# Nanobody mutants at a helical surface of a Fis family regulator

The target was a Fis family transcriptional regulator from Burkholderiaceae, possibly a single domain of the full protein. Its binding site was largely helical, with aromatic and methionine side chains bordered by charged residues.

Target sequence: MKALYPETLDQLADRWTVLMNQLNRHEGRYHGQSYVDVAELVQQTEHIIKPDPFEQEVLQTVCRLTADGNLKMALFRLHEVIEARLERRGA

Starting nanobody (VHH) sequence: EVQLVESGGGLVQPGGSLTLSCAASGFTISSFHMAWYRQAPGKKRELVAFITPSGGDDRMDSVKGRFTISRDNAKNSVYLQMNSLRAEDTAVYYCAAFSLKIRKSSWGQGTLVTVSS

This is the structural model for those sequences.
């Protein structure tokens, strides 16, 4: 079922918003699924945008933050890439 | 007209404190993610702290325990409380607002913070 996997920048932005809202509702330690969901969104972002070298460096930082459990900071850094691509498209 | 205006920057001694303010006009911040970024001379801009519409927040490791971001939707403003300031905190601080839901972002002009003896 393809509707659960983002294939466009707009769908990435929608999923980003859902994940950030979910993380904001957590108290204490994140569940393992939250780590998987963030990592999956990073992979989906890479697939859709085909990142340039600067974006690759940012995404590597996002991966380190995710592995360290800094999931909200990871998502916030990821938004910088998604936002820049959306702004470039919409001019 | 959409605007973010930072204030509260200045010269302060190491160990001192400052409160940065960011007043928004032309839109209401209640549905926006708000953030503070900083850029030191010759360095890349870096994310310092952010706060979500529902009040969830986080900050970079080097400022944990020292900086606190907060929002006041009634005043349409965001704040950065900076304590125990160090020389490496010297930078221009920028307020930013974004919402991926409505595809909008906005940036302030920056306010200079100098931490020096």
């Amino acid at each position: 079922m393809k509707a659960l996997y983002p294939e466009t920048l707009d769908q990435l932005a929608d999923r980003w918003t859902v994940l950030m809202n979910q993380l904001n509702r957590h108290e204490g330690r994140y569940h393992g699924q939250s780590y998987v969901d963030v990592a999956e969104l990073v992979q989906q972002t890479e697939h859709i945008i085909k990142p340039d070298p600067f974006e690759q460096e940012v995404l590597q930082t996002v991966c380190r933050l995710t592995a360290d459990g800094n999931l909200k900071m990871a998502l916030f850094r990821l938004h910088e890439v998604i936002e820049a691509r959306l702004e470039r498209r919409g001019a | 007209e959409v605007q973010l205006v930072e204030s509260g920057g200045g010269l302060v001694q190491p160990g001192g404190s400052l409160t940065l303010s960011c007043a928004a006009s032309g839109f209401t911040i209640s549905s926006f993610h708000m953030a503070w970024y900083r850029q030191a001379p010759g360095k890349k801009r870096e994310l310092v702290a952010f706060i979500t519409p529902s009040g969830g927040d986080d900050r970079m490791d080097s400022v944990k325990g020292r900086f606190t971001i907060s929002r006041d939707n009634a005043k349409n403003s965001v704040y950065l409380q900076m304590n125990s300031l160090r020389a490496e905190d010297t930078a221009v601080y920028y307020c930013a607002a974004f919402s991926l839901k409505i595809r909008k972002s906005s940036w302030g002009q920056g306010t200079l913070v100098t931490v020096s003896s």

All structures and changes in binding were computational predictions, with no confirmation by experiment. Residues were numbered sequentially along each chain, without an antibody numbering scheme.

In the starting model, binder H33, A35, Y37, L47, F50 and F98 surrounded target F76. CDR2 lay against target M20, N24, K72 and M73, while CDR3 reached target A13, W16 and the helix from H79 to E87. All mutations were in the binder, and each mutant was compared with its parent sequence, the best design up to that point.

## The polar edges of CDR3 and CDR2

R103K altered a CDR3 arginine that formed a salt bridge with target D10, packed against target L86 and lay near the like-charged target R89. The mutation was predicted to be neutral, and the parent sequence was kept. Lysine preserved the salt bridge, the L86 contact and the proximity to R89, which probably made the two cations interchangeable.

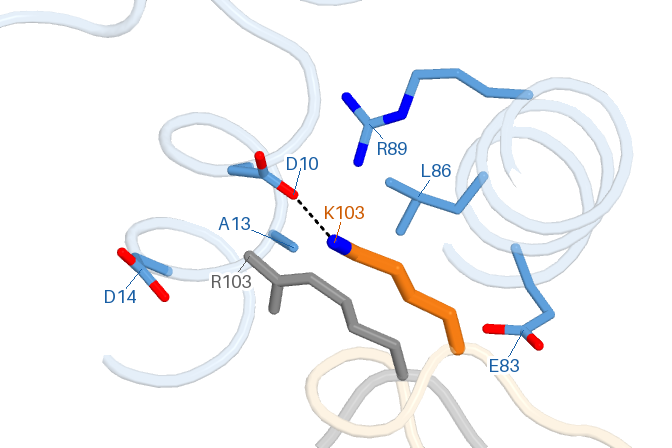
R103K is shown with target D10, L86 and R89, with the old side chain in gray, the new one in orange and target residues in blue. Each close-up shows one of several predicted models, with close polar atoms joined by dashes; the text follows the consensus of the predictions, so the two can differ.

S54D replaced a CDR2 serine that grazed target N24. It was predicted to improve binding and was carried forward. The aspartate made only a marginal contact with target N21, so direct contacts did not explain the gain.

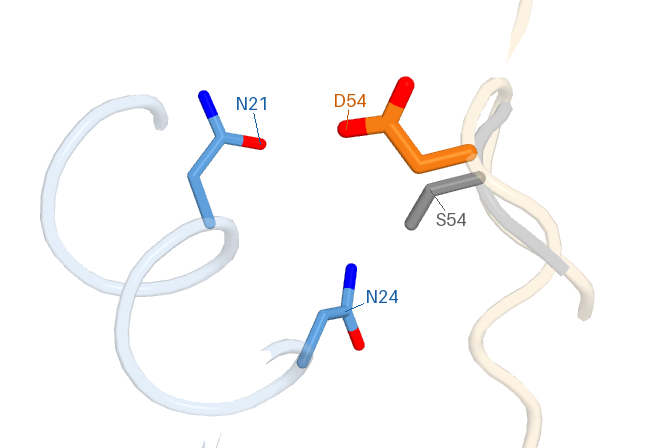
S54D is shown beside target N21 and N24.

R59Y+S105H changed an arginine that brushed target M73 and a serine that hydrogen-bonded to target E83 and E87. The pair was predicted to be strongly deleterious, and the mutant could not be placed reliably on the target. Loss of the serine's hydrogen bonds was a plausible cause, although neither mutation was examined alone.

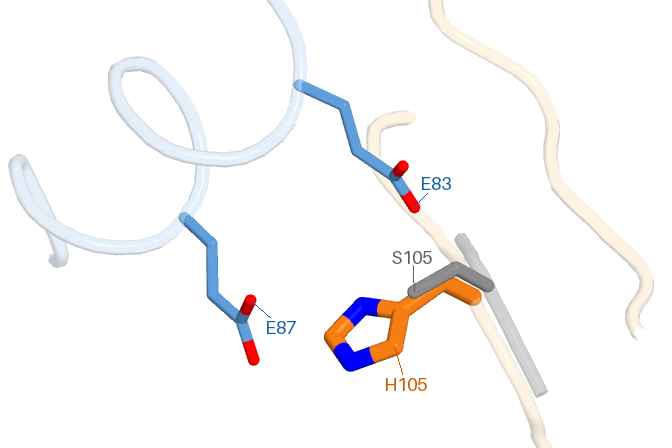
S105H is shown with target E83 and E87.

## CDR2 near target K72 and M73

D58S shortened a CDR2 aspartate that rested against target K72 and M73. This mutation was predicted to impair binding. Serine kept the M73 contact and formed a hydrogen bond to target N70, but no longer packed against K72. The new bond may not have compensated for removing a negative charge near that lysine.

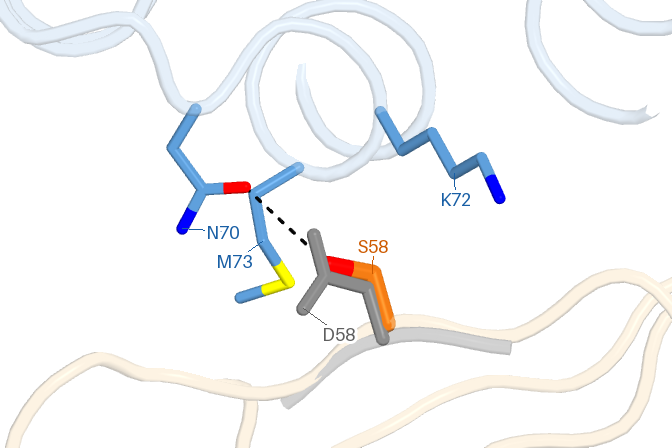
D58S is shown with target N70, K72 and M73.

D58Y put an aromatic ring in place of the same aspartate, beside target K72 and M73. It was predicted to destabilize the complex. Tyrosine packed only against M73. CDR3 gained some contacts, but binder A35, Y37 and L47 lost their packing against target F76, E80 and R77, respectively. Besides removing the charge, the ring may have shifted the nanobody on the site.

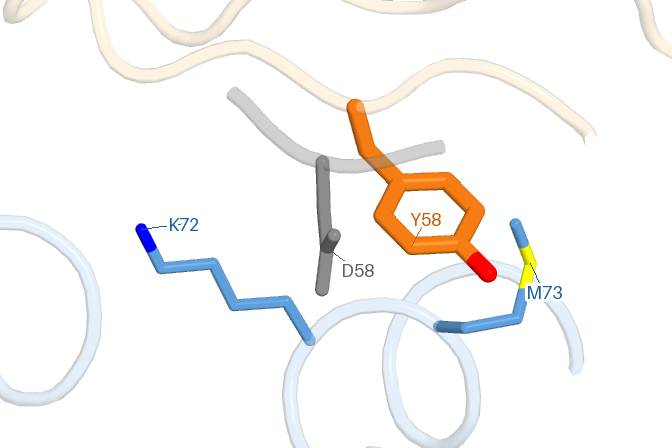
D58Y is shown next to target K72 and M73.

D58L exchanged that aspartate, with its contacts to target K72 and M73, for a nonpolar residue of similar shape. The exchange was predicted to impair binding severely, and no dependable bound arrangement emerged. Since small polar, aromatic and aliphatic replacements all fared worse, the carboxylate itself probably mattered.

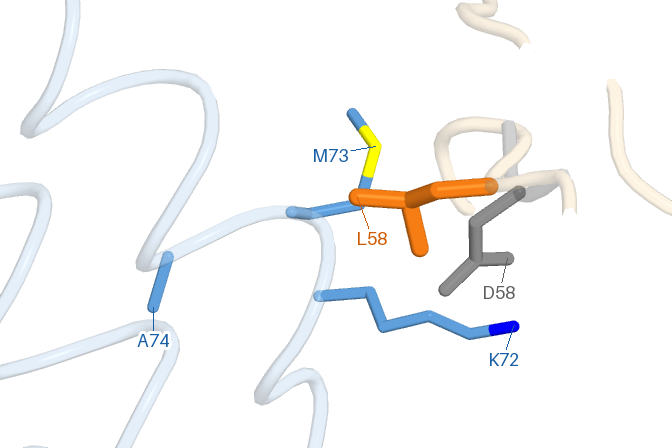
D58L is overlaid on the parent pose, with target K72, M73 and A74.

G56L added a side chain at a CDR2 glycine that lay just within reach of target N24 and K72. It was predicted to be highly deleterious, leaving the nanobody's position uncertain. Glycine permits backbone angles that other residues disfavor, so leucine may have distorted the loop or crowded the target.

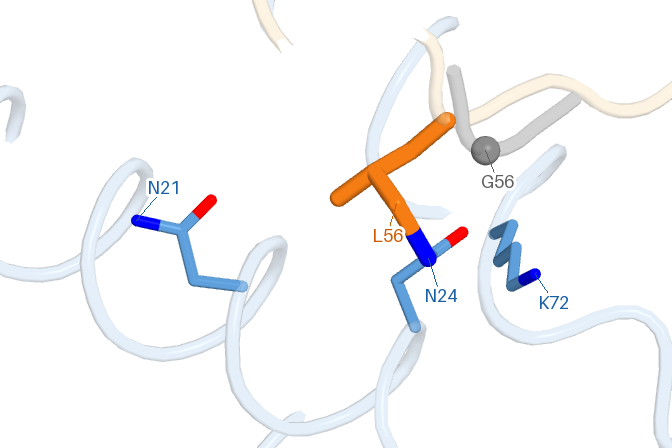
G56L is shown with target N21, N24 and K72.

## CDR3 and CDR2 across the target helices

K104N replaced a CDR3 lysine that made only a glancing contact with target E83. The mutation was predicted to be deleterious. Asparagine had no persistent target contact, while binder F98 lost its packing against target W16, and binder L100 against target I82 and E83. The lysine may therefore have acted indirectly, by supporting the conformation of CDR3.

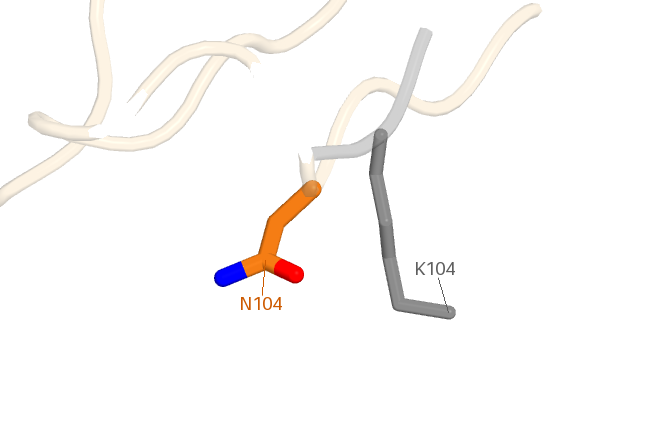
K104N is shown with no target residue close enough to be drawn.

D54L+D57T removed two CDR2 aspartates, the first lightly touching target N21 and the second forming a backbone hydrogen bond to target K72. Together the mutations were predicted to destabilize the complex. The leucine made no lasting contact, and the threonine only skimmed K72. Loss of the hydrogen bond or of negative charge could have contributed, but the two mutations were not separated.

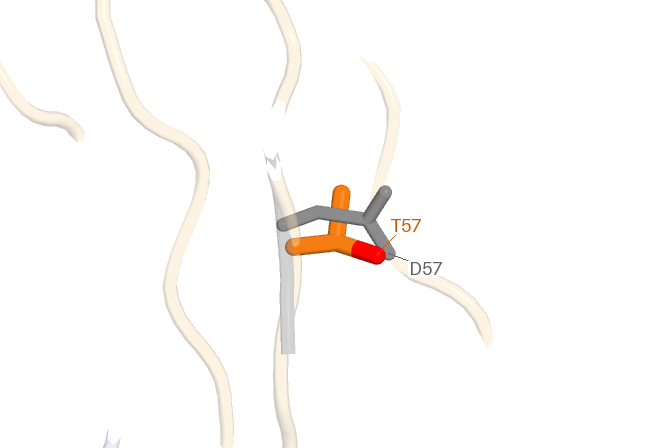
D57T is shown with no target residue in drawing range.

L100E introduced a carboxylate at a CDR3 leucine that sat among target A13, W16, I82 and E83. It was predicted to impair binding greatly, and the model gave no trustworthy placement. A negative charge was probably costly to bury in this largely nonpolar pocket, particularly beside target E83.

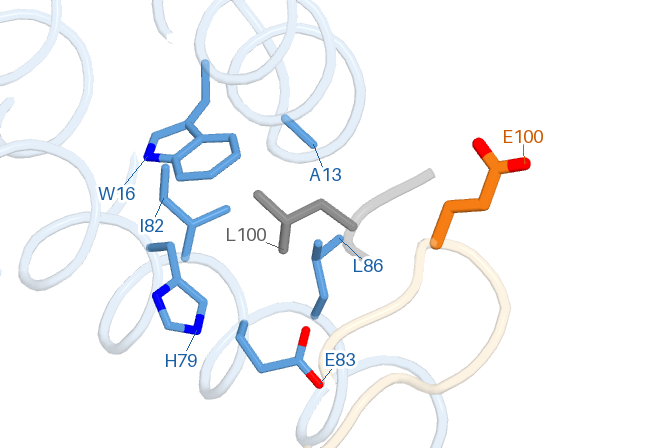
L100E is overlaid on the parent pose, with target A13, W16, I82 and E83.

T52R changed a CDR2 threonine that packed against target M20 and N24 and hydrogen-bonded to the latter. The change was predicted to destabilize the complex severely. No well-defined binding mode remained, perhaps because a long, charged side chain could not fit where the compact threonine had met the helix.

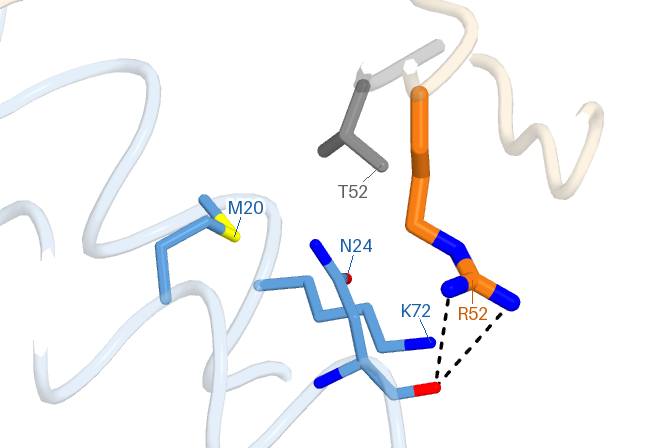
T52R is shown with target M20, N24 and K72.

L100F placed an aromatic ring where leucine had contacted target A13, W16, I82 and E83. It was predicted to be beneficial and joined S54D in the parent sequence. Phenylalanine retained those contacts and also reached target H79 and L86. Fuller occupation of the pocket apparently outweighed the loss of packing between binder T52 and target N24, and between binder F98 and target W16.

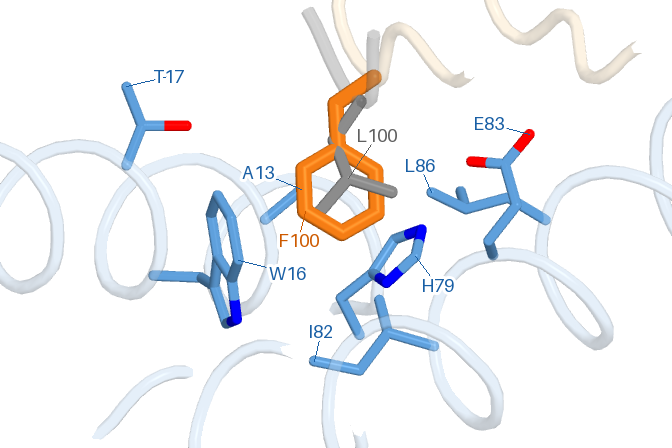
L100F is shown among target A13, W16, H79, I82, E83 and L86.

D57E lengthened a CDR2 aspartate that, in this parent sequence, only brushed target K72. The mutation was predicted to be neutral and was not retained. Glutamate formed a backbone hydrogen bond to K72, as aspartate had in an earlier model, suggesting that side-chain length mattered little here.

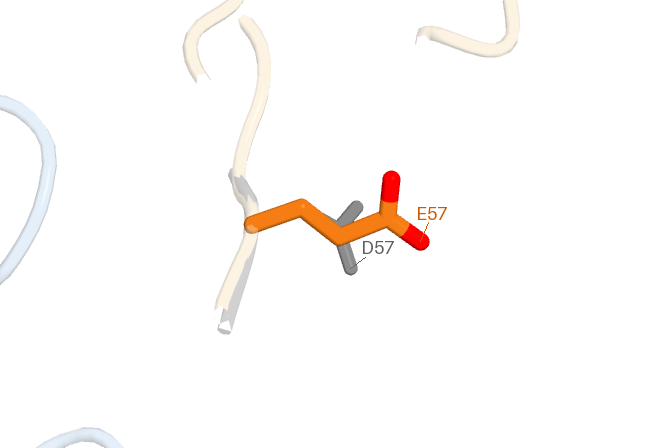
D57E is shown with no target residue near enough to appear.

D58Y+F100Y substituted tyrosine for both the aspartate beside target K72 and M73 and the phenylalanine in the pocket around target W16 and I82. This combination was predicted to be strongly deleterious, with no credible bound orientation. D58Y had been unfavorable in an earlier parent sequence, but this mutant alone could not apportion the loss.

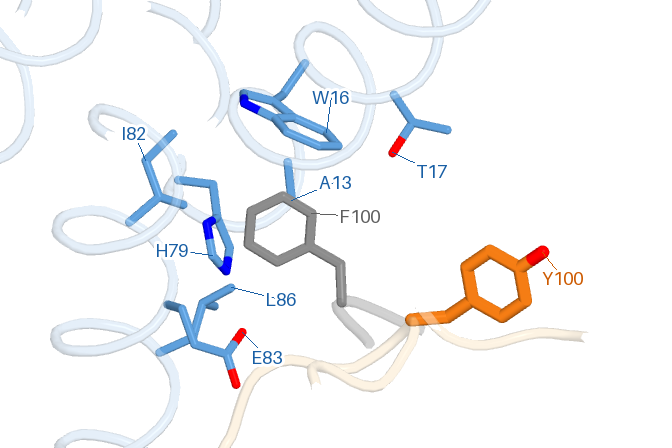
F100Y from the double mutant is overlaid on the parent pose, with target A13, W16, H79, I82 and L86.

F100Y alone added a hydroxyl to the ring that packed against target A13, W16, H79, I82, E83 and L86. It was predicted to impair binding severely. Tyrosine made only faint contacts with target A13, T17, H79 and E83. The pocket seemed to lack either room or a hydrogen-bonding partner for the hydroxyl, consistent with its poor tolerance of glutamate.

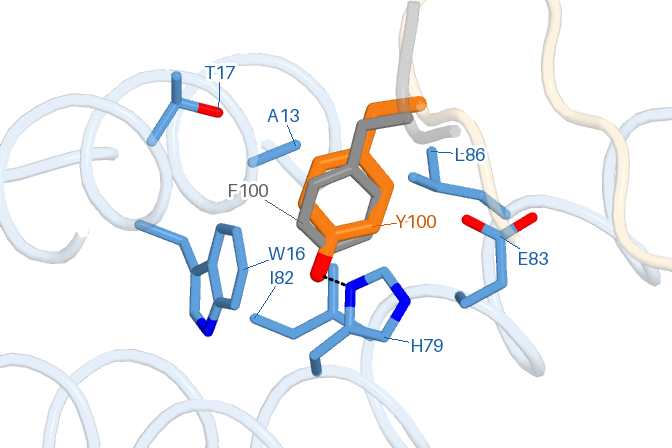
F100Y is shown with target A13, W16, T17, H79 and E83.

## The surface around target F76 and E83

F98K+R103Y replaced a phenylalanine that lay against target F76 and H79, along with the arginine that paired with target D10 near target R89. The double mutation was predicted to stabilize the complex greatly, and this mutant became the parent sequence. Binder K98 packed against target F76 and E83, while binder Y103 lightly touched target E83 and E87. Elsewhere, binder H33 gained a contact with target H79, and binder S105 lost its hydrogen bonds to target E87. Lysine may have complemented the acidic helix, and tyrosine may have relieved repulsion from target R89, but neither contribution was isolated.

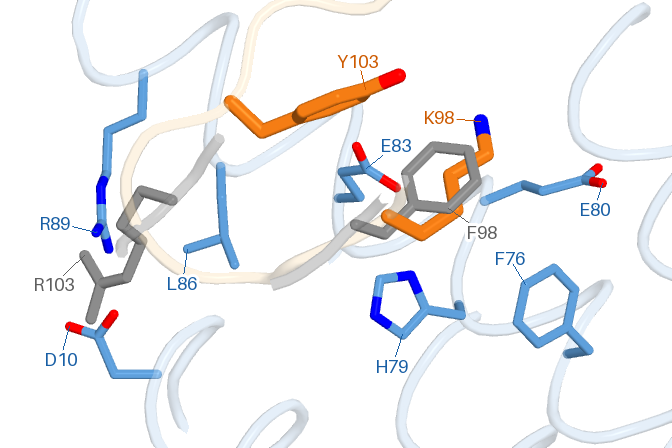
F98K+R103Y is shown with target D10, F76, H79, E83 and R89.

S99T+F100L changed a serine at the fringe of target H79 and E83, and returned the phenylalanine in the target W16 pocket to leucine. The pair was predicted to be highly deleterious. Threonine made the same marginal contacts as serine, and leucine stayed in the pocket but did not reach target L86. New contacts elsewhere, including a hydrogen bond from binder Y103 to target D10, did not compensate. Poorer filling of the pocket would agree with the L100F result, although a cost from S99T could not be excluded.

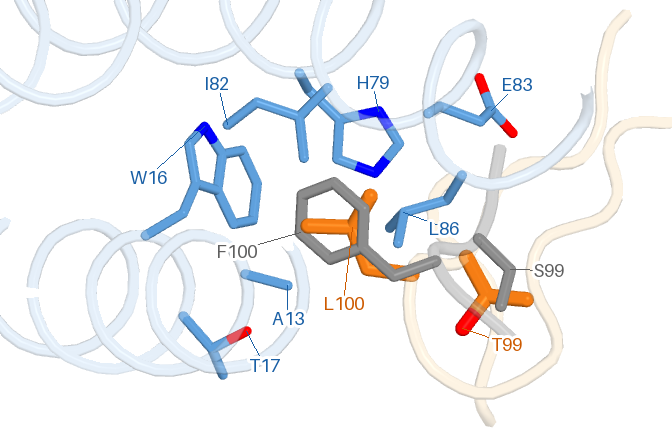
S99T+F100L is shown with target W16, H79, I82, E83 and L86.

D57V+K98R altered the aspartate that grazed target K72 and the lysine that rested on target F76 and E83. The combination was predicted to be neutral, so the parent sequence stood. Valine formed a backbone hydrogen bond to K72, and arginine kept the lysine's packing while adding a salt bridge to E83. Either cation probably suited position 98, unless the two mutations had offsetting effects.

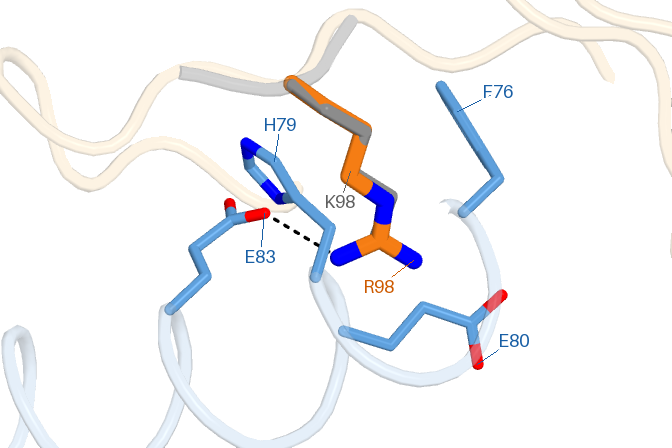
K98R is shown with target F76, H79, E80 and E83.

F50Y added a hydroxyl to a CDR2 phenylalanine surrounded by target M20, K72, M73 and F76. It was predicted to destabilize the complex greatly, and the nanobody could not be positioned with confidence. The hydroxyl probably clashed or went unpaired in this mostly nonpolar patch.

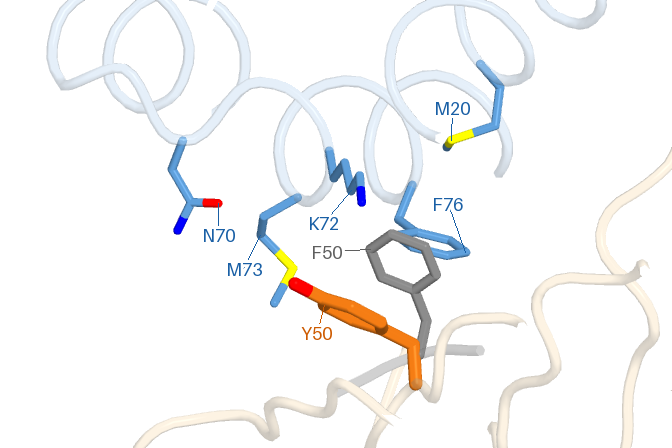
F50Y is shown among target M20, K72, M73 and F76.

## The complete interface

The best design carried S54D+F98K+L100F+R103Y, a combination predicted to improve binding greatly over the starting nanobody.

Final sequence: EVQLVESGGGLVQPGGSLTLSCAASGFTISSFHMAWYRQAPGKKRELVAFITPDGGDDRMDSVKGRFTISRDNAKNSVYLQMNSLRAEDTAVYYCAAKSFKIYKSSWGQGTLVTVSS

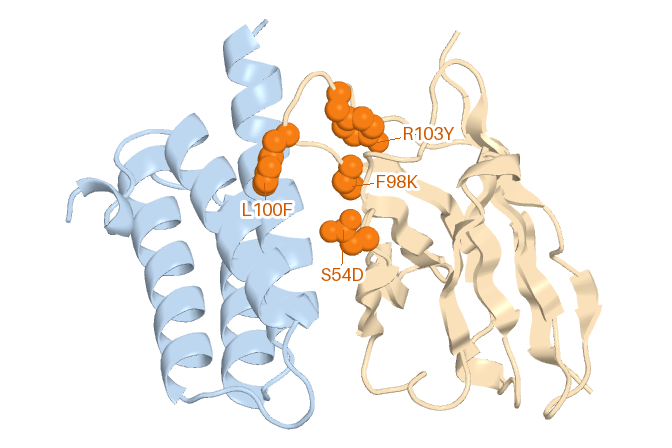
The final complex is shown with the target in pale blue, the binder in pale orange and the side chains that differ from the start as orange spheres.

This interface was modelled with confidence. Binder H33, A35, L47 and F50 covered the patch around target F76, while binder Y37 hydrogen-bonded to target E80 and binder K44 formed a salt bridge with target E57. Binder D61 and K64 hydrogen-bonded to target N70. Of these binder positions, only 50 was varied.

The predictions favored a binder with phenylalanine at position 50, against target M20, M73 and F76, and at position 100, in the pocket around target W16 and I82. Around these anchors they favored the compact T52, the flexible G56, aspartate at 58 near target K72, and aspartate at 54 for reasons the contacts left unclear. In CDR3 they favored lysine, or probably arginine, at 98 near target E83 in combination with Y103, as well as retention of K104. Position 57 appeared comparatively tolerant. The predictions disfavored a ring hydroxyl at either anchor, a negative charge at 100, bulky replacements at 52 or 56, removal of the carboxylate at 58, and the paired mutation R59Y+S105H.